Reading a nanobody interface on Gar1

The target is the H/ACA RNA-protein complex component Gar1 from Candidatus Methanomassiliicoccus intestinalis.

Target sequence: MKFLGTVSKINYDGKLIVRGSFAPNPRDRIVDNRNKPVGQVGRVFGPVDSPYILVRPNGKGGMLSLIGKQVYIEEVTYNAKGKRRDRRN

Starting nanobody, numbered sequentially along the chain: QVQLVESGGGLVQAGGSLRLSCAASGSTGEILIQGWYRQAPGKQRELVATIDFEGDRHYADSVKGRFTISRDNAKNTVYLQMNSLKPEDTAVYYCRHEIDEGWDIVAYWGQGTQVTVSS

Predicted complex (target, then binder):
Amino acid sequence: MKFLGTVSKINYDGKLIVRGSFAPNPRDRIVDNRNKPVGQVGRVFGPVDSPYILVRPNGKGGMLSLIGKQVYIEEVTYNAKGKRRDRRN
Amino acid sequence: QVQLVESGGGLVQAGGSLRLSCAASGSTGEILIQGWYRQAPGKQRELVATIDFEGDRHYADSVKGRFTISRDNAKNTVYLQMNSLKPEDTAVYYCRHEIDEGWDIVAYWGQGTQVTVSS
């Protein structure tokens, strides 16, 4: 898993805003430091060198506990043919 | 809908100062980023300064140390203090807000205010 950034805020509708160290791909999945699912990248906004990432959470529950926590990109494993699973944008 | 109105532009001699204001009105979602852009004739519009919902500020390299972005949330107003102005700062300055409307993040722009710096 690749470090993305720190959860800065949770919007009223439950979306997370992550202060990122880089801009991830729109379909990237987000996990916590225990590799547990957190959500999926939706939008990227803010400065190019210090982006914010809007993350759509996978489910419900106590998302407030994530504020201040580090989150990571779940790495996609390419097969031996260099293919990866198709994802809608 | 959000309306942004800039003021404070004008003609100033090199080395002088101006303070731009951007007043926001209308119904707003959750404001994420507020900022200033500028466009000189024949050039692309470029970022000048931003301030985000956490209060973090960012500046273009060409204005660092000379320009300061600030805001007054009680007045729904964002400011750009421009000091030590140079002829190359001559441009139309635009206010921009990025707002989470729930369904999308939407950018709103002002009409622009002219800043002209004479040598």

Nothing here has been measured: all structures and effects on binding are computed predictions.

What happens with L32Y/F53N/G102A? In the starting binder, L32 in CDR1 rests against target F45, F53 in CDR2 lies across target K9, I17 and Y52, and G102 in CDR3 makes a backbone hydrogen bond to target K15.

Result: The variant is a poorer predicted binder, with no reliable placement on the target. Trading a phenyl ring for a small polar amide may cost nonpolar contact, but any of the three replacements could be responsible.

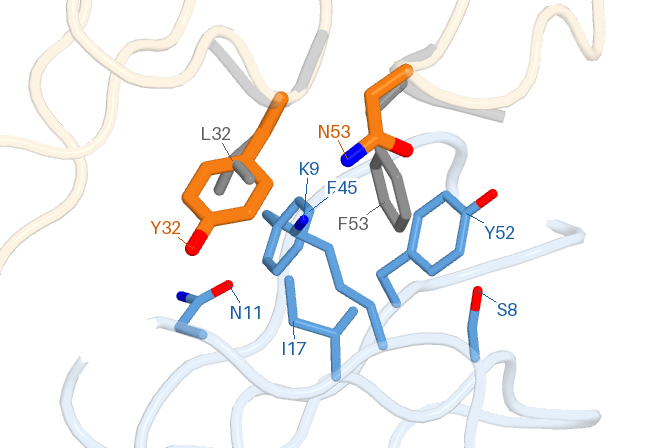
L32Y and F53N on the earlier design's pose near target K9, I17, F45 and Y52, with old side chains gray, new ones orange and target residues blue. Dashes in these pictures mark polar contacts in a single prediction; the text goes by what most predictions agree on, which may be fewer bonds.

How does L32A/F53V/D104S fare? It shortens the binder side chains that meet target F45 and the K9, I17 and Y52 patch, and removes the CDR3 aspartate that pairs with target R43.

Result: This combination is predicted to weaken binding, and its pose is uncertain. Less nonpolar surface and a missing charge are both plausible costs, which this variant cannot separate.

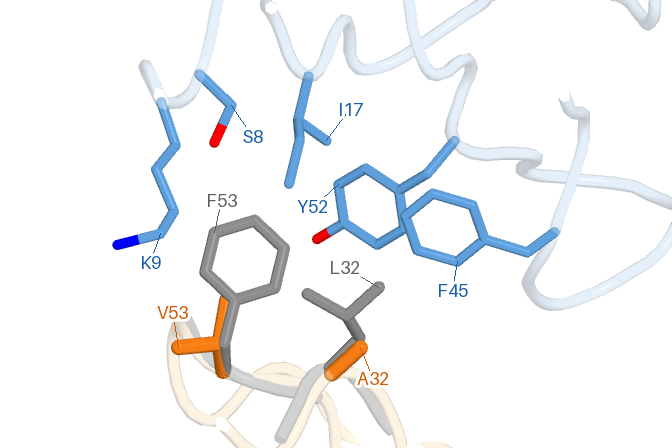
F53V and L32A on the earlier design's pose, with target K9, I17, F45 and Y52.

What does E54Y do to the starting binder? This CDR2 glutamate hydrogen bonds to target S8.

Result: The replacement is predicted to be harmful. No dependable pose emerges, so the tyrosine's contacts are unknown. In this setting, the ring may fail to make up for the glutamate's polar contact.

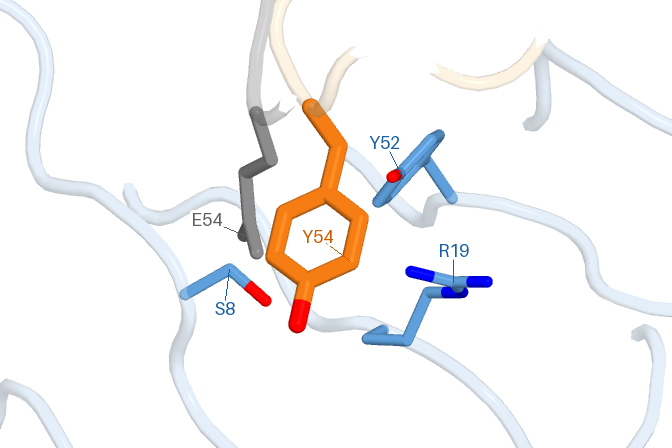
E54Y with target S8, R19 and Y52.

And I33Q? The binder's I33, in CDR1, sits against the ring of target F45.

Result: Predicted binding is weaker, and the model cannot settle on a placement. A branched hydrocarbon probably suits this aromatic surface better than a polar amide, which pays a price for leaving water.

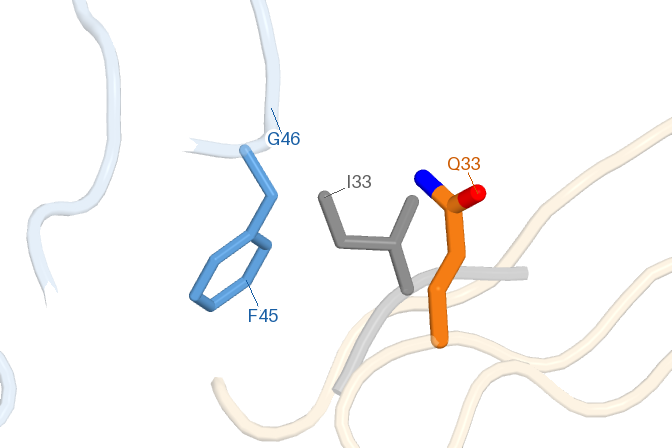
I33Q with target F45 and G46.

What follows from D100N, in CDR3? The binder's aspartate hydrogen bonds to target N11 and forms a salt bridge with K15, while lying near the target's negatively charged D13.

Result: D100N is predicted to be helpful, and the variant becomes the incumbent. The asparagine keeps the bond to N11 and touches target L54. Binder W103 gains contact with target K15 and R56, and binder E54 gains a hydrogen bond to target Y52. Relief from repulsion by D13 seems to be worth more than the lost salt bridge.

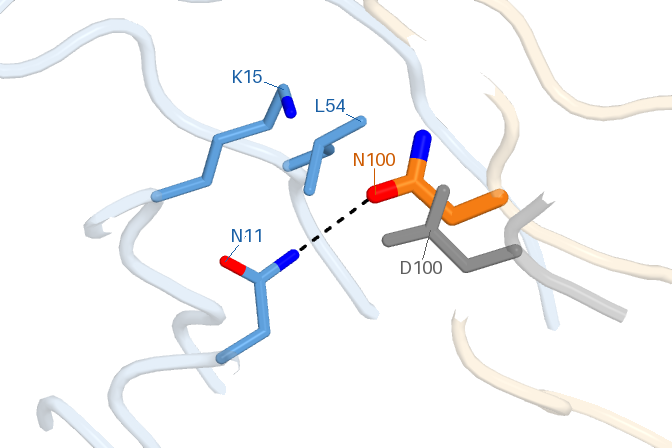
D100N with target N11, K15 and L54.

What does E54Y do with N100 in place? The binder's glutamate now hydrogen bonds to target S8 and Y52, leans on the Y52 ring and pairs with target R19.

Result: The variant is a much poorer predicted binder than the incumbent and cannot be placed with confidence. This version of the interface may depend on the glutamate's polar network, including a salt bridge that tyrosine cannot form.

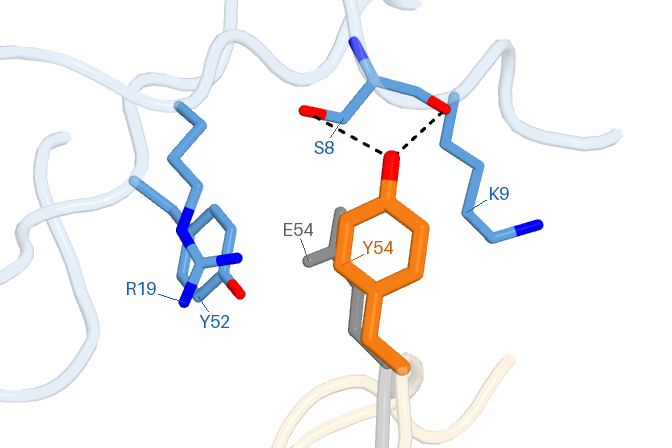
E54Y with target S8, K9, R19 and Y52.

What about F53E/D56I/W103D? Binder F53 covers target K9, I17, F45 and Y52. Binder D56, in CDR2, pairs with target R19, and W103, in CDR3, lies along target K15, R56 and P57.

Result: The set is predicted to weaken binding greatly, leaving no trustworthy pose. Acids might seem natural partners for lysine and arginine, but those residues also have hydrocarbon stems that a ring can cover. Losing the rings, the R19 pairing or both may explain the drop.

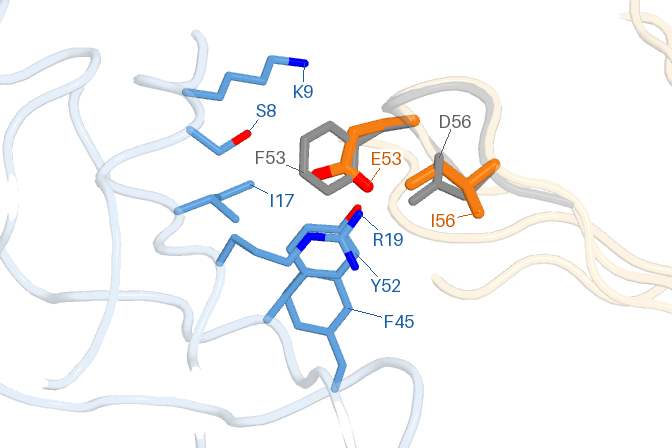
F53E and D56I on the earlier design's pose, with target K9, I17, R19, F45 and Y52.

Where does R57T lead? This binder arginine lies in CDR2 and has no lasting contact with the target.

Result: The replacement is predicted to be harmless but brings no gain, so the incumbent stays. Threonine also stays clear of the target, which probably explains why size and charge matter little here.

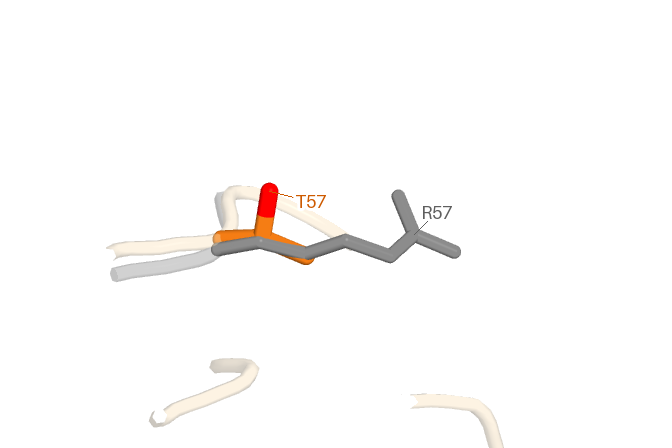
R57T, with no target residue close enough to be drawn.

How does the binder respond to I33V/D56S/H58F? Its I33 meets target F45, its D56 pairs with target R19, and its H58, in CDR2, just grazes target P47.

Result: Together these are predicted to be very harmful, and the binding geometry is unresolved. Valine has less reach than isoleucine, serine cannot form a salt bridge, and phenylalanine lacks histidine's polar nitrogens. Which difference matters most remains open.

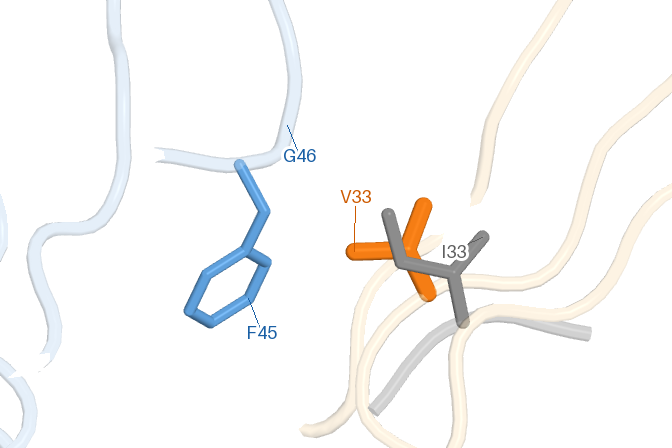
I33V with target F45 and G46.

What comes of G102S/D104E/I105Y, all in CDR3? The backbone of binder G102 bonds to target K15, D104 pairs with target R43, and I105 nestles against target R43 and F45.

Result: This is a far poorer predicted binder, without a credible pose. The acid is retained, but every replacement adds bulk, so the loop may no longer fit. No single position can be blamed.

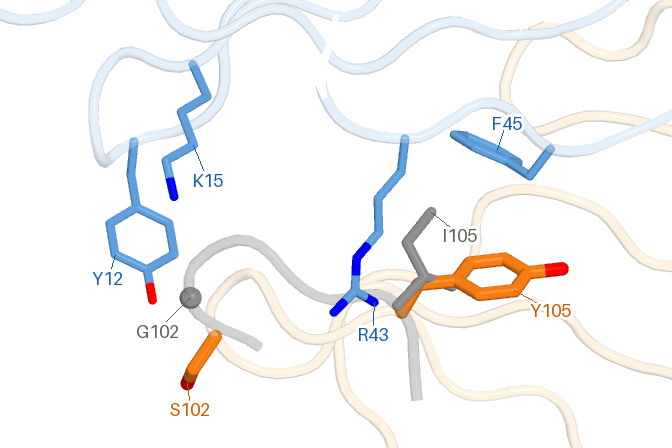
I105Y and G102S with target Y12, K15, R43 and F45.

What is the effect of A107P? This alanine, late in the binder's CDR3, makes no steady contact with the target.

Result: Predicted binding is essentially unchanged, and the incumbent keeps its alanine. Proline makes no regular contact either. Its ring restricts the backbone, which the loop apparently tolerates at this point.

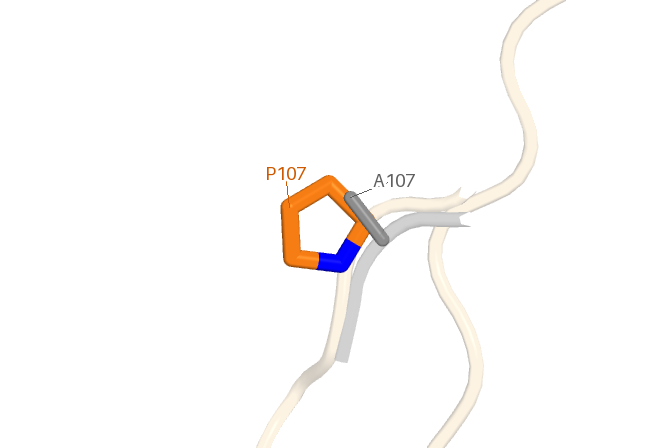
A107P, with no target residue near enough to be drawn.

What happens with Q34K/N100L/A107P? Neither Q34, in the binder's CDR1, nor A107 touches the target consistently, while N100 hydrogen bonds to target N11 and contacts target L54.

Result: The combination is predicted to strengthen binding, and all three replacements enter the new incumbent. Binder L100 gives up the hydrogen bond but stays against target L54. Binder W103 now reaches that leucine too, and binder L32 meets target I17. A better nonpolar cluster is a reasonable inference. A107P did little alone, and K34 and P107 stay off the target, but the gain cannot be assigned to N100L by itself.

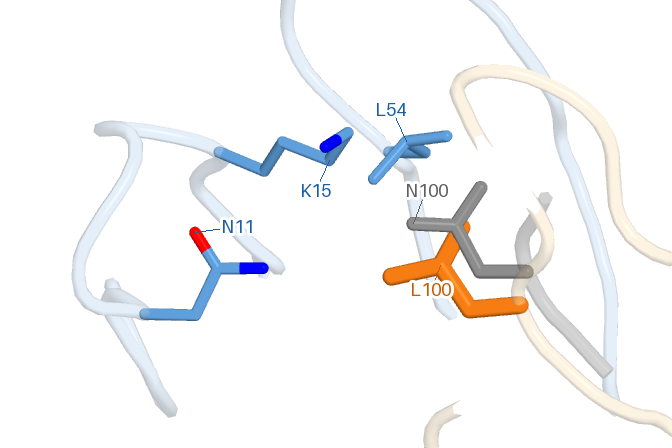
N100L with target N11, K15 and L54.

What does E54Y do in this incumbent? The binder's glutamate still bonds to target S8 and Y52, touches the Y52 ring and pairs with target R19.

Result: Here the replacement is predicted to be helpful, and it is carried forward. The tyrosine hydrogen bonds to the backbone of target S8. Binder I33 gains contact with target Y52, framework L47 reaches target P47, and binder E30 bonds to target N11. Meanwhile E30 no longer lies against target K9, nor binder F53 against target F45.

The same replacement lowered the prediction twice before, so its value depends on the rest of the binder. Q34K/N100L/A107P may let the interface adjust around the tyrosine, though the contacts do not establish how.

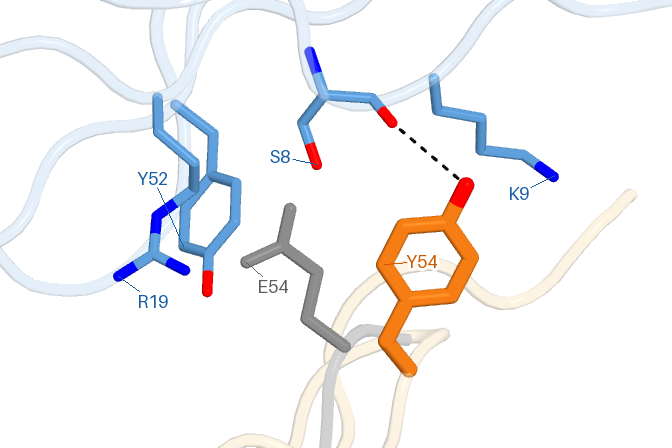
E54Y with target S8, K9, R19 and Y52.

What about Y54L? The binder's tyrosine offers a ring and a hydroxyl, and it bonds to the backbone of target S8.

Result: Leucine is predicted to weaken binding sharply. It touches target Y52 but makes no bond to S8. Binder F53 regains target F45, while binder I33 loses target Y52 and binder L47 and T50 lose target P47. Nonpolar bulk alone seems insufficient here, perhaps because the S8 bond helps position the binder.

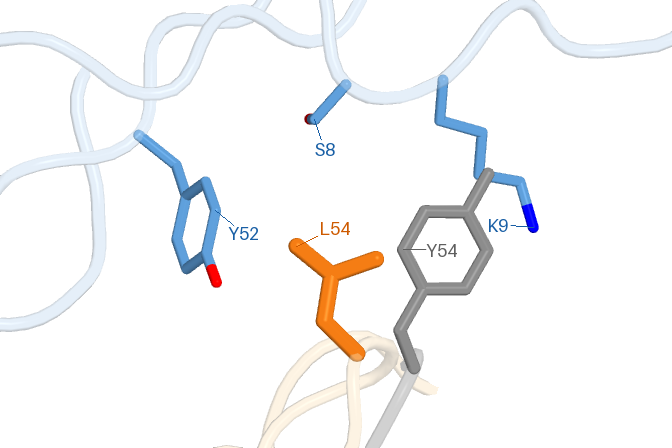
Y54L with target S8, K9 and Y52.

How does I33N fare? The binder's isoleucine now lies against both F45 and Y52 of the target.

Result: The variant is a much poorer predicted binder. Asparagine finds no steady partner, and the pose shifts. Binder L32 leaves target I17 and F45 and makes a backbone bond to target Y52, while binder E30 trades its bond to target N11 for contact with K9 and I17. Together with I33Q, this suggests that a nonpolar side chain here helps seat CDR1.

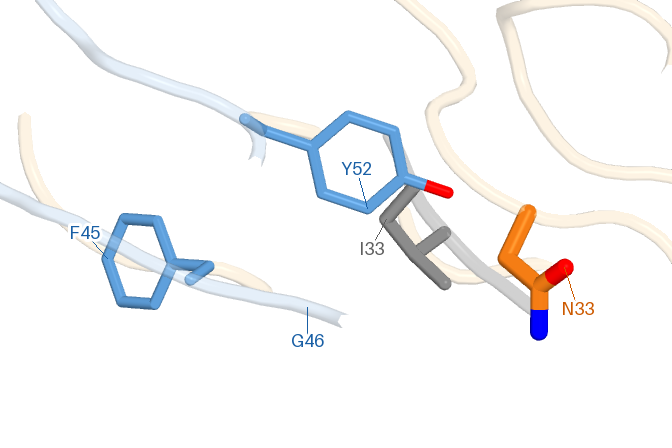
I33N with target F45, G46 and Y52.

What follows from Y54E/H58N/L100D? Binder Y54 bonds to the target's S8 backbone, H58 touches target P47 and bonds to D49, and L100 rests against target K15 and L54.

Result: These replacements are predicted to be strongly harmful, and no convincing pose is found. Restoring aspartate at binder position 100 may revive the repulsion from target D13, consistent with D100N, although the CDR2 changes could also contribute.

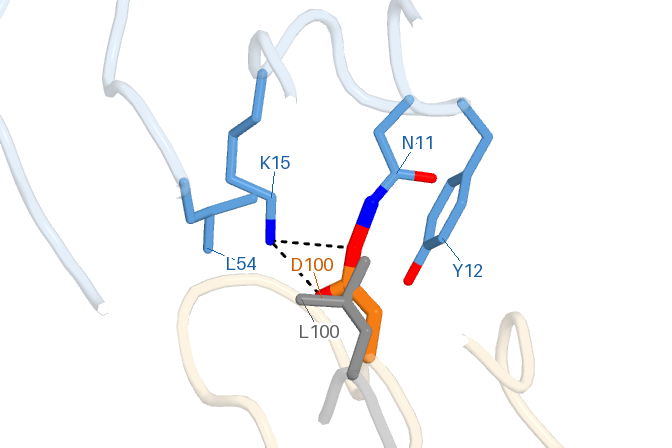
L100D with target N11, Y12, K15 and L54.

And K34Q/Y54E/I105V? Binder K34 has no persistent target contact, Y54 bonds to the target's S8 backbone, and I105 fits against target R43, F45 and L54.

Result: The variant is predicted to weaken binding, so the incumbent stands. Q34 stays off the target, and E54 recovers its network with target S8, R19 and Y52. The shorter V105 reaches only target F45, binder I33 loses target Y52, and binder L47 and T50 lose target P47. The restored polar bonds apparently do not repay the lost packing, though the three replacements cannot be weighed separately.

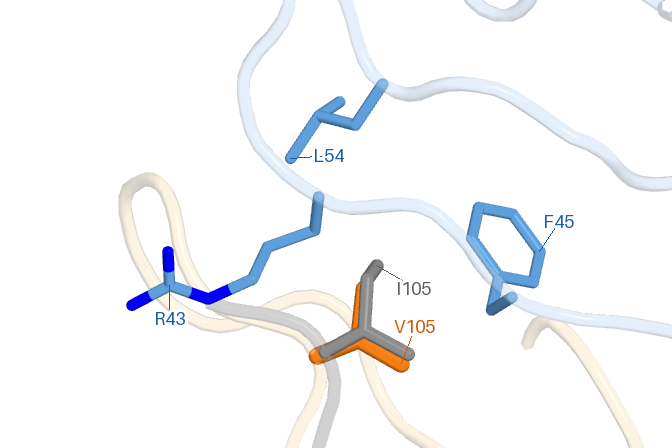
I105V with target R43, F45 and L54.

The best design overall carries Q34K/E54Y/D100L/A107P. It is a far better predicted binder than the starting nanobody, and its interface is modelled with confidence.

Final sequence: QVQLVESGGGLVQAGGSLRLSCAASGSTGEILIKGWYRQAPGKQRELVATIDFYGDRHYADSVKGRFTISRDNAKNTVYLQMNSLKPEDTAVYYCRHEILEGWDIVPYWGQGTQVTVSS

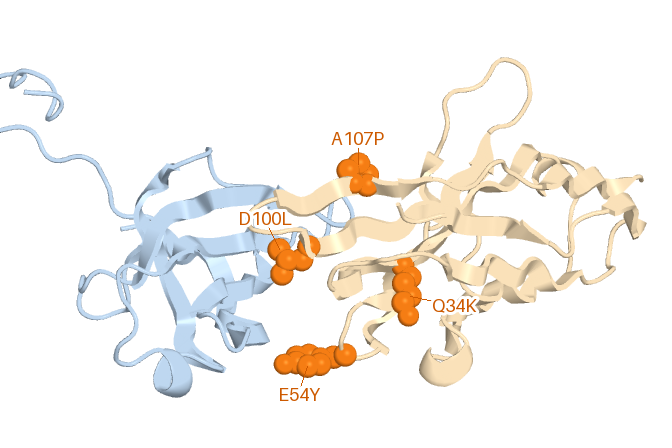
The whole final complex, with the target pale blue, the binder pale orange and side chains that differ from the start as orange spheres.

What, then, does this target want? The predictions favor nonpolar cover for its strand residues I17, F45, Y52 and L54, supplied by binder L32, I33, F53, L100 and I105, with W103 extending over target K15, R56 and P57. They favor an uncharged residue at binder position 100, near target D13. At binder position 54 they favor a tyrosine bonded to the S8 backbone, but only once Q34K/N100L/A107P is present.

Around that core, the favored design keeps acids facing the target's basic residues: E30 with K9, D52 and D56 with R19, and D104 with R43. Binder L47, T50 and H58 meet target P47, H58 also bonds to target D49, and binder E98 bonds to the backbone of target G46. These contacts were never changed singly, so their individual worth is uncertain.

The predictions argue against polar amides at binder position 33, aspartate at 100 and leucine at 54. Less firmly, since the replacements came in groups, they discourage losing the rings at 53 and 103 or resizing I105. Binder positions 57 and 107, which stay off the target, appear more forgiving.